# Side-chain replacements in a minibinder against a mycobacterial gp53-like protein

The starting design was a three-helix minibinder of 63 residues, set against a helical stretch and adjoining loops of a gp53-like domain-containing protein from Mycobacterium sp. All structures, and all judgments of whether binding rose, fell or held, were computed rather than measured.

Target sequence: MAWTTPRTWVAGETITAAIMNTHVRDNLVDVNNAPRWFGTGGIDTGALVAPLLLQSGTASVANAAGGTTINFPFTFPNGLVAPFVTLNGGGRADITGSSQVGIIVKNYNTAGTQLTTGTSFVFWLAVGC

Starting binder: SDIVKKTAEEIIKDFKNYPRLPEEVFDKLREIAKIDEKDSEKLAKDLNELEKIIADLRKKNSQ

Structure prediction before any mutation:
């Protein structure tokens, strides 16, 4: 959708749907679809029906047998599409719960044993709408 | 004015699920949709105000 240079509307001119769509609808599409930076690493890419939203971050989390919650900086208004996580270092982080507001992670060392004490550092990315 | 009203309402409907646009845009479109076609000075004035609102939003995206 191309941006059209703003026009001056004149009293008494004939106004058609085409002129309004060019200068209002299509320009609003251009404005809405521009990428935007959100907070600590989110990019709003826009979408045709509902915008796809990206959030990402890091977290230092306390290890726990039941898992540890990481809240997103922004609650996805319409739903979570896909969360991703990785553990800093050689082990593994597993997502055991997820929603519009965050994820629950359990962390494991390189031997495959769950970490239930201390802290772990994770990198995460979430796609939603 | 019937064309302007219908087109403004269709634009509002298309964008109702776009939370990235400020309510000021939709408020202005609703005002424009209510203007009597005979009041061409008010129509031109409000459309020019809308053009300014849209242009200012575009500038913010360029920064």

The binder's first helix ran along target Ile15 to Val29, and the following loop met target Asn32. The second helix touched target Leu28, while the third stretched from the loop around target Trp9 to target Ala34. Each step altered the running best, initially this design.

## The first loop and the helical face

Step 1 combined Tyr18Asn and Leu29Trp. Tyr18 had rested on target Asn32, and Leu29 had grazed target Val24. Predicted target engagement was greatly reduced, and the pair was discarded. No reliable pose emerged; either losing the loop's ring or crowding the second helix could have been responsible.

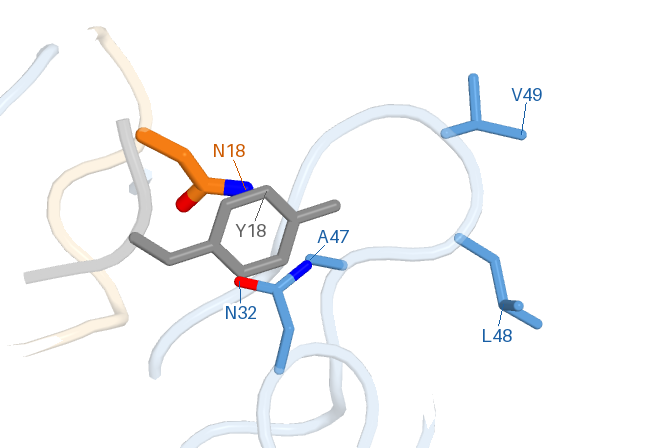
Tyr18Asn near target Asn32 and Leu48, with the old side chain gray, the new one orange and target residues blue. Only one of the repeated predictions is pictured each time, with dashes for its possible hydrogen bonds; the discussion ignores those that don't recur across predictions.

Step 2 introduced Ala8Ser, Leu47Phe and Ser62His. Ala8 had brushed target Met20, Leu47 had lain against target Trp9, and Ser62 had lacked a steady partner. With these replacements, predicted affinity rose, giving a new running best. Phe47 reached target Trp9, Ile15 and Met20, while Ser8 and His62 added no contacts. The larger ring plausibly filled a hydrophobic hollow, although it was not tested alone.

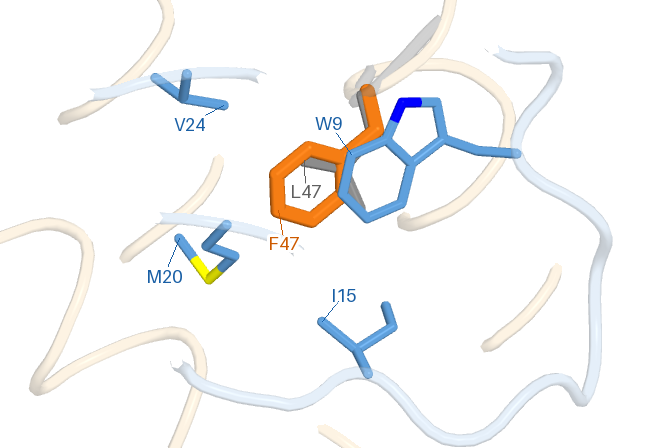
Leu47Phe among target Trp9, Ile15, Met20 and Val24.

Step 3 made Asp14Phe and Arg58Glu, replacing residues that had formed salt bridges with target Arg25 and Asp30, respectively. The variant was expected to bind about as tightly as the running best and was not kept. Phe14 lay against target Arg25 and Val29, and Glu58 retained contact with target Trp3. Either the bridges contributed little or new packing offset their loss.

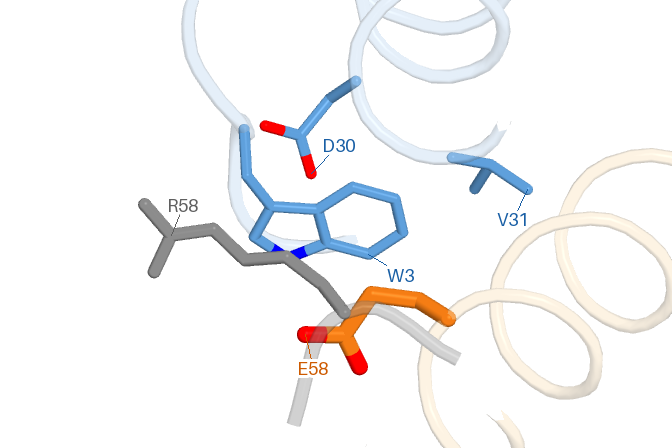
Arg58Glu beside target Trp3, Asp30 and Val31.

Step 4 joined Ile11Leu, Asp14Phe and Phe47Leu. Ile11 had touched target Val24 and Arg25, Asp14 had paired with that arginine, and Phe47 had occupied the hollow. The combination was a predicted setback and was dropped. Leu11 kept its partners, Phe14 found no steady one, and Leu47 reached only target Trp9, consistent with a role for the ring at position 47.

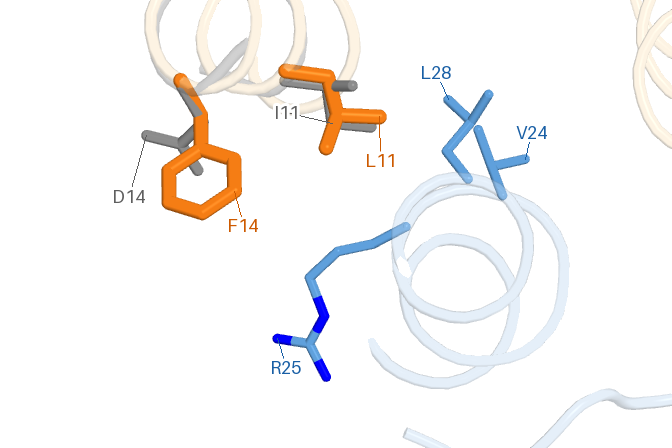
Ile11Leu and Asp14Phe near target Val24, Arg25 and Leu28.

Step 5 tried Ile11Tyr, Leu43Ile and Ile54Asp. Ile11 had contacted target Val24 and Arg25, Leu43 target Ile15, and Ile54 target Trp3, Val24, Asn27 and Leu28. Far weaker binding was predicted, and the variant was rejected. It could not be placed with confidence. Burying a carboxylate at position 54 was a plausible cause, as was crowding by the tyrosine.

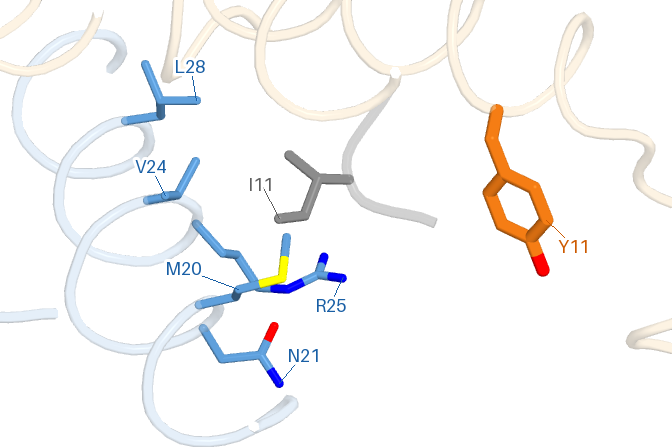
Ile11Tyr beside target Met20, Val24 and Arg25.

Step 6 comprised Asp14Trp, Ala44Asn and Gln63Met. Asp14 had bridged to target Arg25, Ala44 had sat against target Val10 and Ala11, and Gln63 had made no lasting contact. The set was expected to weaken binding and was left behind. Trp14 leaned on target Arg25, Asn44 added target Trp9, and the Met63 backbone hydrogen-bonded to target Val49 and Ala50. Losing the salt bridge and packing by binder Ile3 and Glu41 may have outweighed these additions.

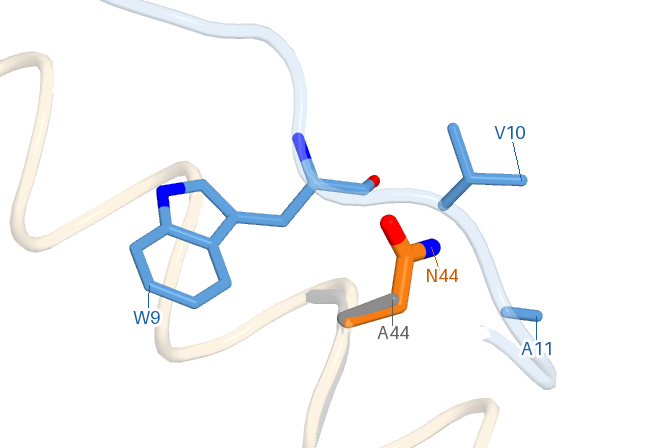
Ala44Asn against target Trp9, Val10 and Ala11.

## Contacts around target Asn32 and Trp9

Step 7 paired Arg20Leu with Leu21Glu. Arg20 had touched target Asn32 and hydrogen-bonded to target Ala34 and Arg36, while Leu21 had nestled among target Leu28, Val31 and Asn32. Modelled engagement fell sharply, and neither replacement was kept. No dependable pose remained, perhaps because glutamate brought charge into a largely nonpolar patch.

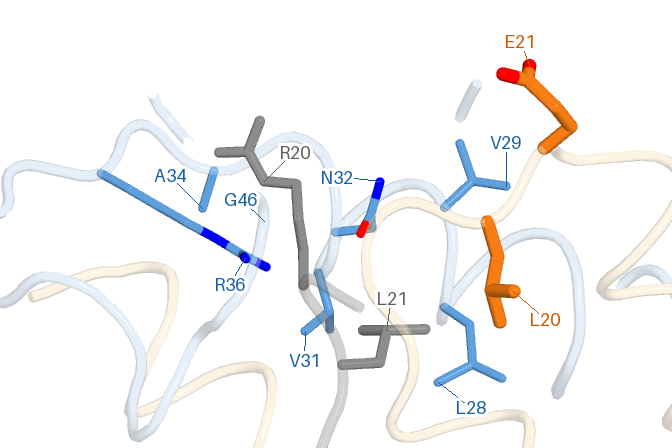
Arg20Leu and Leu21Glu near target Leu28, Val31, Asn32 and Arg36.

Step 8 brought in Glu10Val, Ile11Ser and Glu51Leu. Glu10 had skimmed target Arg25, Ile11 had covered target Val24 and Arg25, and Glu51 had hydrogen-bonded to target Trp9. When these entered the binder, predicted affinity dropped steeply, so the running best stood. Val10 and Ser11 had no steady partners, Leu51 met target His23 instead, and the salt bridge from binder Asp14 disappeared. Serine was probably too small and polar, though the lost hydrogen bond may also have mattered.

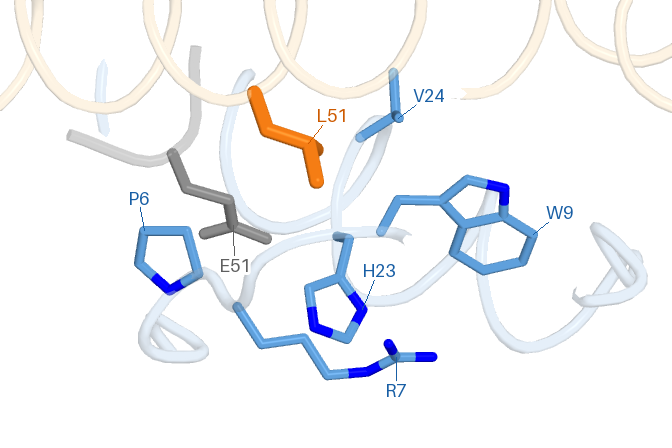
Glu51Leu near target Pro6, Trp9 and His23.

Step 9 tested Pro19Asn, Arg20Gln and Ala44Ser. Pro19 had lacked stable contacts, Arg20 had engaged target Asn32, Ala34 and Arg36, and Ala44 had adjoined target Val10 and Ala11. The expectation was of roughly equal binding, and the variant was not adopted. Asn19 made only glancing contacts, Gln20 bonded through its backbone to target Asn32 and touched target Pro51, and Ser44 added target Trp9. Arginine thus appeared dispensable here.

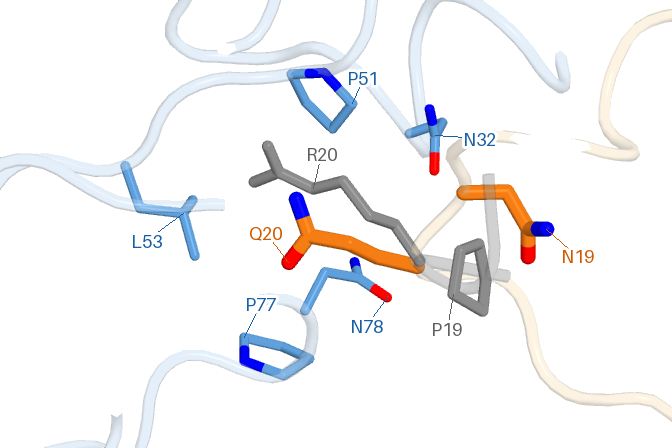
Arg20Gln and Pro19Asn near target Asn32, Pro51 and Asn78.

## The rim of the interface

Step 10 made Val25Thr and Asn61Tyr. Val25 had contacted target Leu28; Asn61 had hydrogen-bonded to the backbone of target Val31 and touched target Ala34 and Pro51. The pair was a predicted improvement and became the running best. Thr25 only grazed its partner, Tyr61 lay against target Val31, and binder His62 gained target Ala34. Better packing at the helix end was a possible explanation, but neither replacement was isolated.

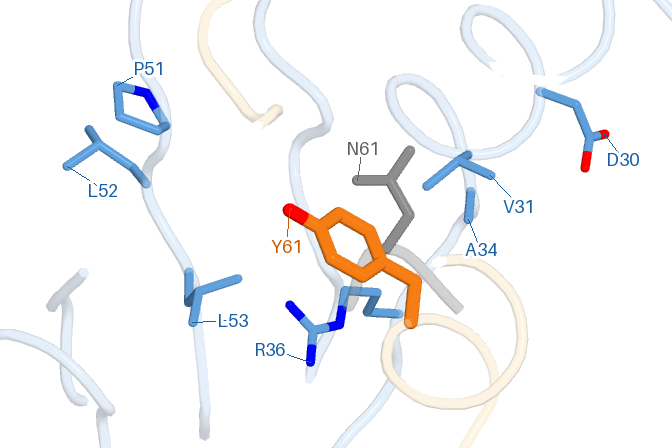
Asn61Tyr near target Val31, Ala34 and Pro51.

Step 11 combined Phe15Leu, Ser40Thr and Gln63Val. Phe15 had touched target Arg25, Leu28 and Val29, Ser40 had met target Ala11 and hydrogen-bonded to the backbone of target Gly12, and Gln63 had remained free. The variant was predicted to show stronger binding, and all three replacements were carried forward. Leu15 kept the same partners, Thr40 added packing to the retained hydrogen bond, and Val63 brushed target Trp37 and Ile43. These modest differences did not single out a cause.

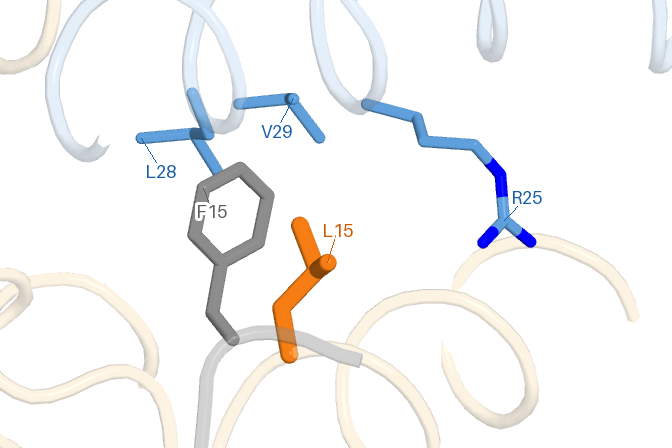
Phe15Leu against target Arg25, Leu28 and Val29.

## The third helix and its neighbours

Step 12 introduced Arg20Gln, Phe47Ile and Leu57Ile. Arg20 had lain near the like charge of target Arg36, Phe47 had spanned target Trp9, Ile15 and Met20, and Leu57 had scarcely reached target Val31. The set was expected to weaken binding and was discarded. Gln20 hydrogen-bonded to target Arg36 and Ile57 settled onto target Val31, but Ile47 retained only target Trp9. As in step 4, an aliphatic side chain seemed to underfill the hollow.

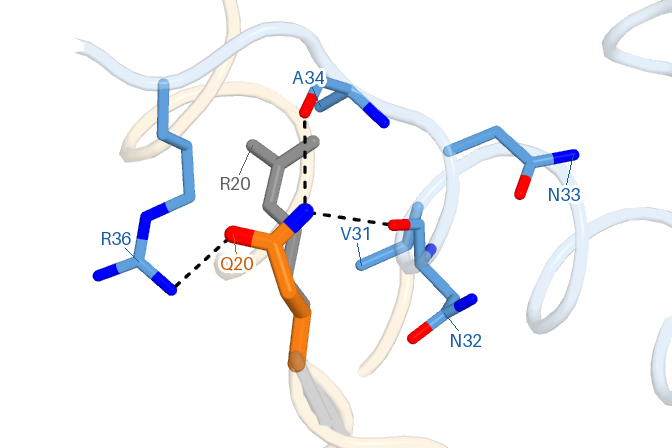
Arg20Gln beside target Asn32, Ala34 and Arg36.

Step 13 tried Ile11Leu, Ala44Gln and Leu50Glu. Ile11 had touched target Met20, Val24 and Arg25, Ala44 target Trp9 through Ala11, and Leu50 target Val24. Computed engagement was much reduced, and the running best was retained. No trustworthy pose was found. Charge against the valine, or a long side chain against the target loop, may have disrupted the fit.

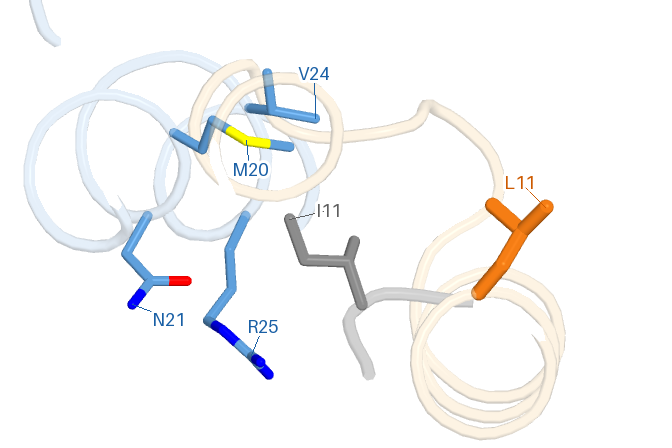
Ile11Leu near target Met20, Val24 and Arg25.

Step 14 comprised Leu21Tyr, Leu50Gly and Ile54His. Leu21 and Ile54 had shared target Leu28, while Leu50 and Ile54 had shared target Val24. With these in place, predicted affinity fell greatly, and the set was rejected. The binder had no convincing placement, possibly because adjoining nonpolar contacts were disturbed together and glycine tends to destabilize helices.

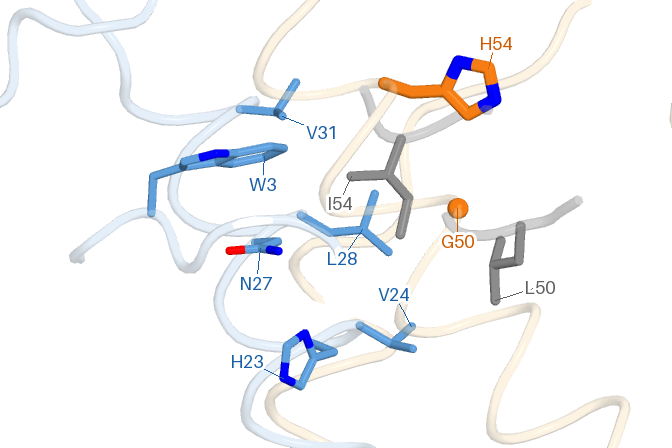
Ile54His and Leu50Gly near target Trp3, Val24 and Leu28.

Step 15 joined Leu15Ile, Arg58Glu and Val63Leu. Leu15 had contacted target Arg25, Leu28 and Val29, Arg58 target Trp3, Asp30 and Val31, and Val63, faintly, target Trp37 and Ile43. The variant was expected to bind more weakly and was dropped. Ile15 kept only target Leu28 and Glu58 only target Trp3, although Leu63 gained target Asp30, Val31 and Ala34. Since Arg58Glu had been tolerated alongside Asp14Phe, the altered branching at position 15 was a reasonable suspect.

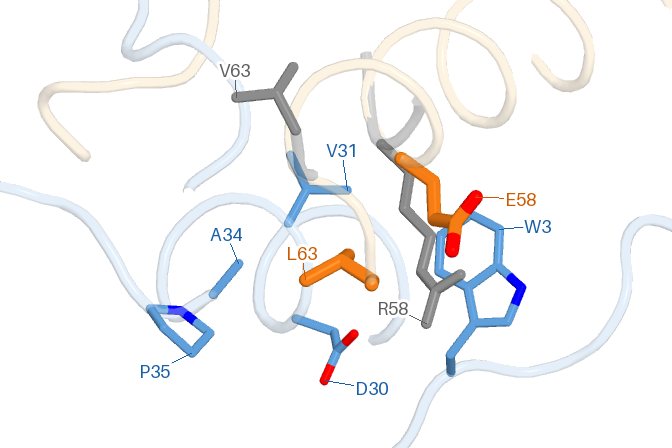
Val63Leu and Arg58Glu near target Trp3, Asp30, Val31 and Ala34.

Step 16 paired Leu21Asn with Thr40Ser. Leu21 had rested on target Leu28, Val31 and Asn32, and Thr40 on target Ala11 and Gly12. The pair was predicted to be a large setback and was not kept. No reliable pose emerged. Because earlier designs had accommodated Ser40, loss of the leucine was the likelier cause.

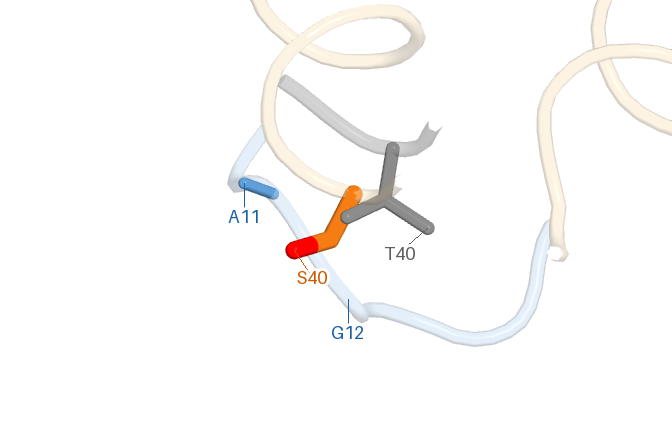
Thr40Ser beside target Ala11 and Gly12.

## The interface as a whole

The best design came from step 11 and was predicted to bind far better than the start. It carried Ala8Ser, Phe15Leu, Val25Thr, Ser40Thr, Leu47Phe, Asn61Tyr, Ser62His and Gln63Val.

Final binder: SDIVKKTSEEIIKDLKNYPRLPEETFDKLREIAKIDEKDTEKLAKDFNELEKIIADLRKKYHV

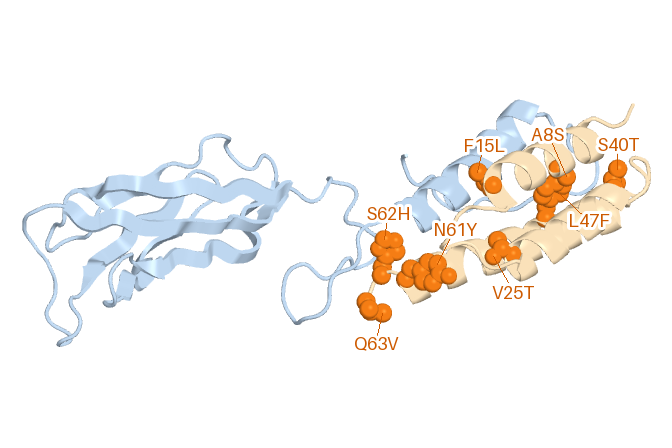
The final complex, with the target pale blue, the binder pale orange and side chains differing from the start as orange spheres.

The predictions favored a nonpolar binder face: phenylalanine at 47 against target Trp9, Ile15 and Met20, with binder Ile11, Leu15, Leu21, Leu50 and Ile54 covering the surface around target Val24 and Leu28. At the edges, the favored binder had a small residue at 44, Thr40 and Glu51 hydrogen-bonding to the target loop, and Tyr61 on target Val31. Binder Asp14, Arg20 and Arg58 appeared more tolerant of replacement.

The predictions disfavored sets that removed the ring at 47, put charged or polar residues at 21, 50 or 54, or exchanged Ile11. Because replacements always came in groups, each preference remained an inference.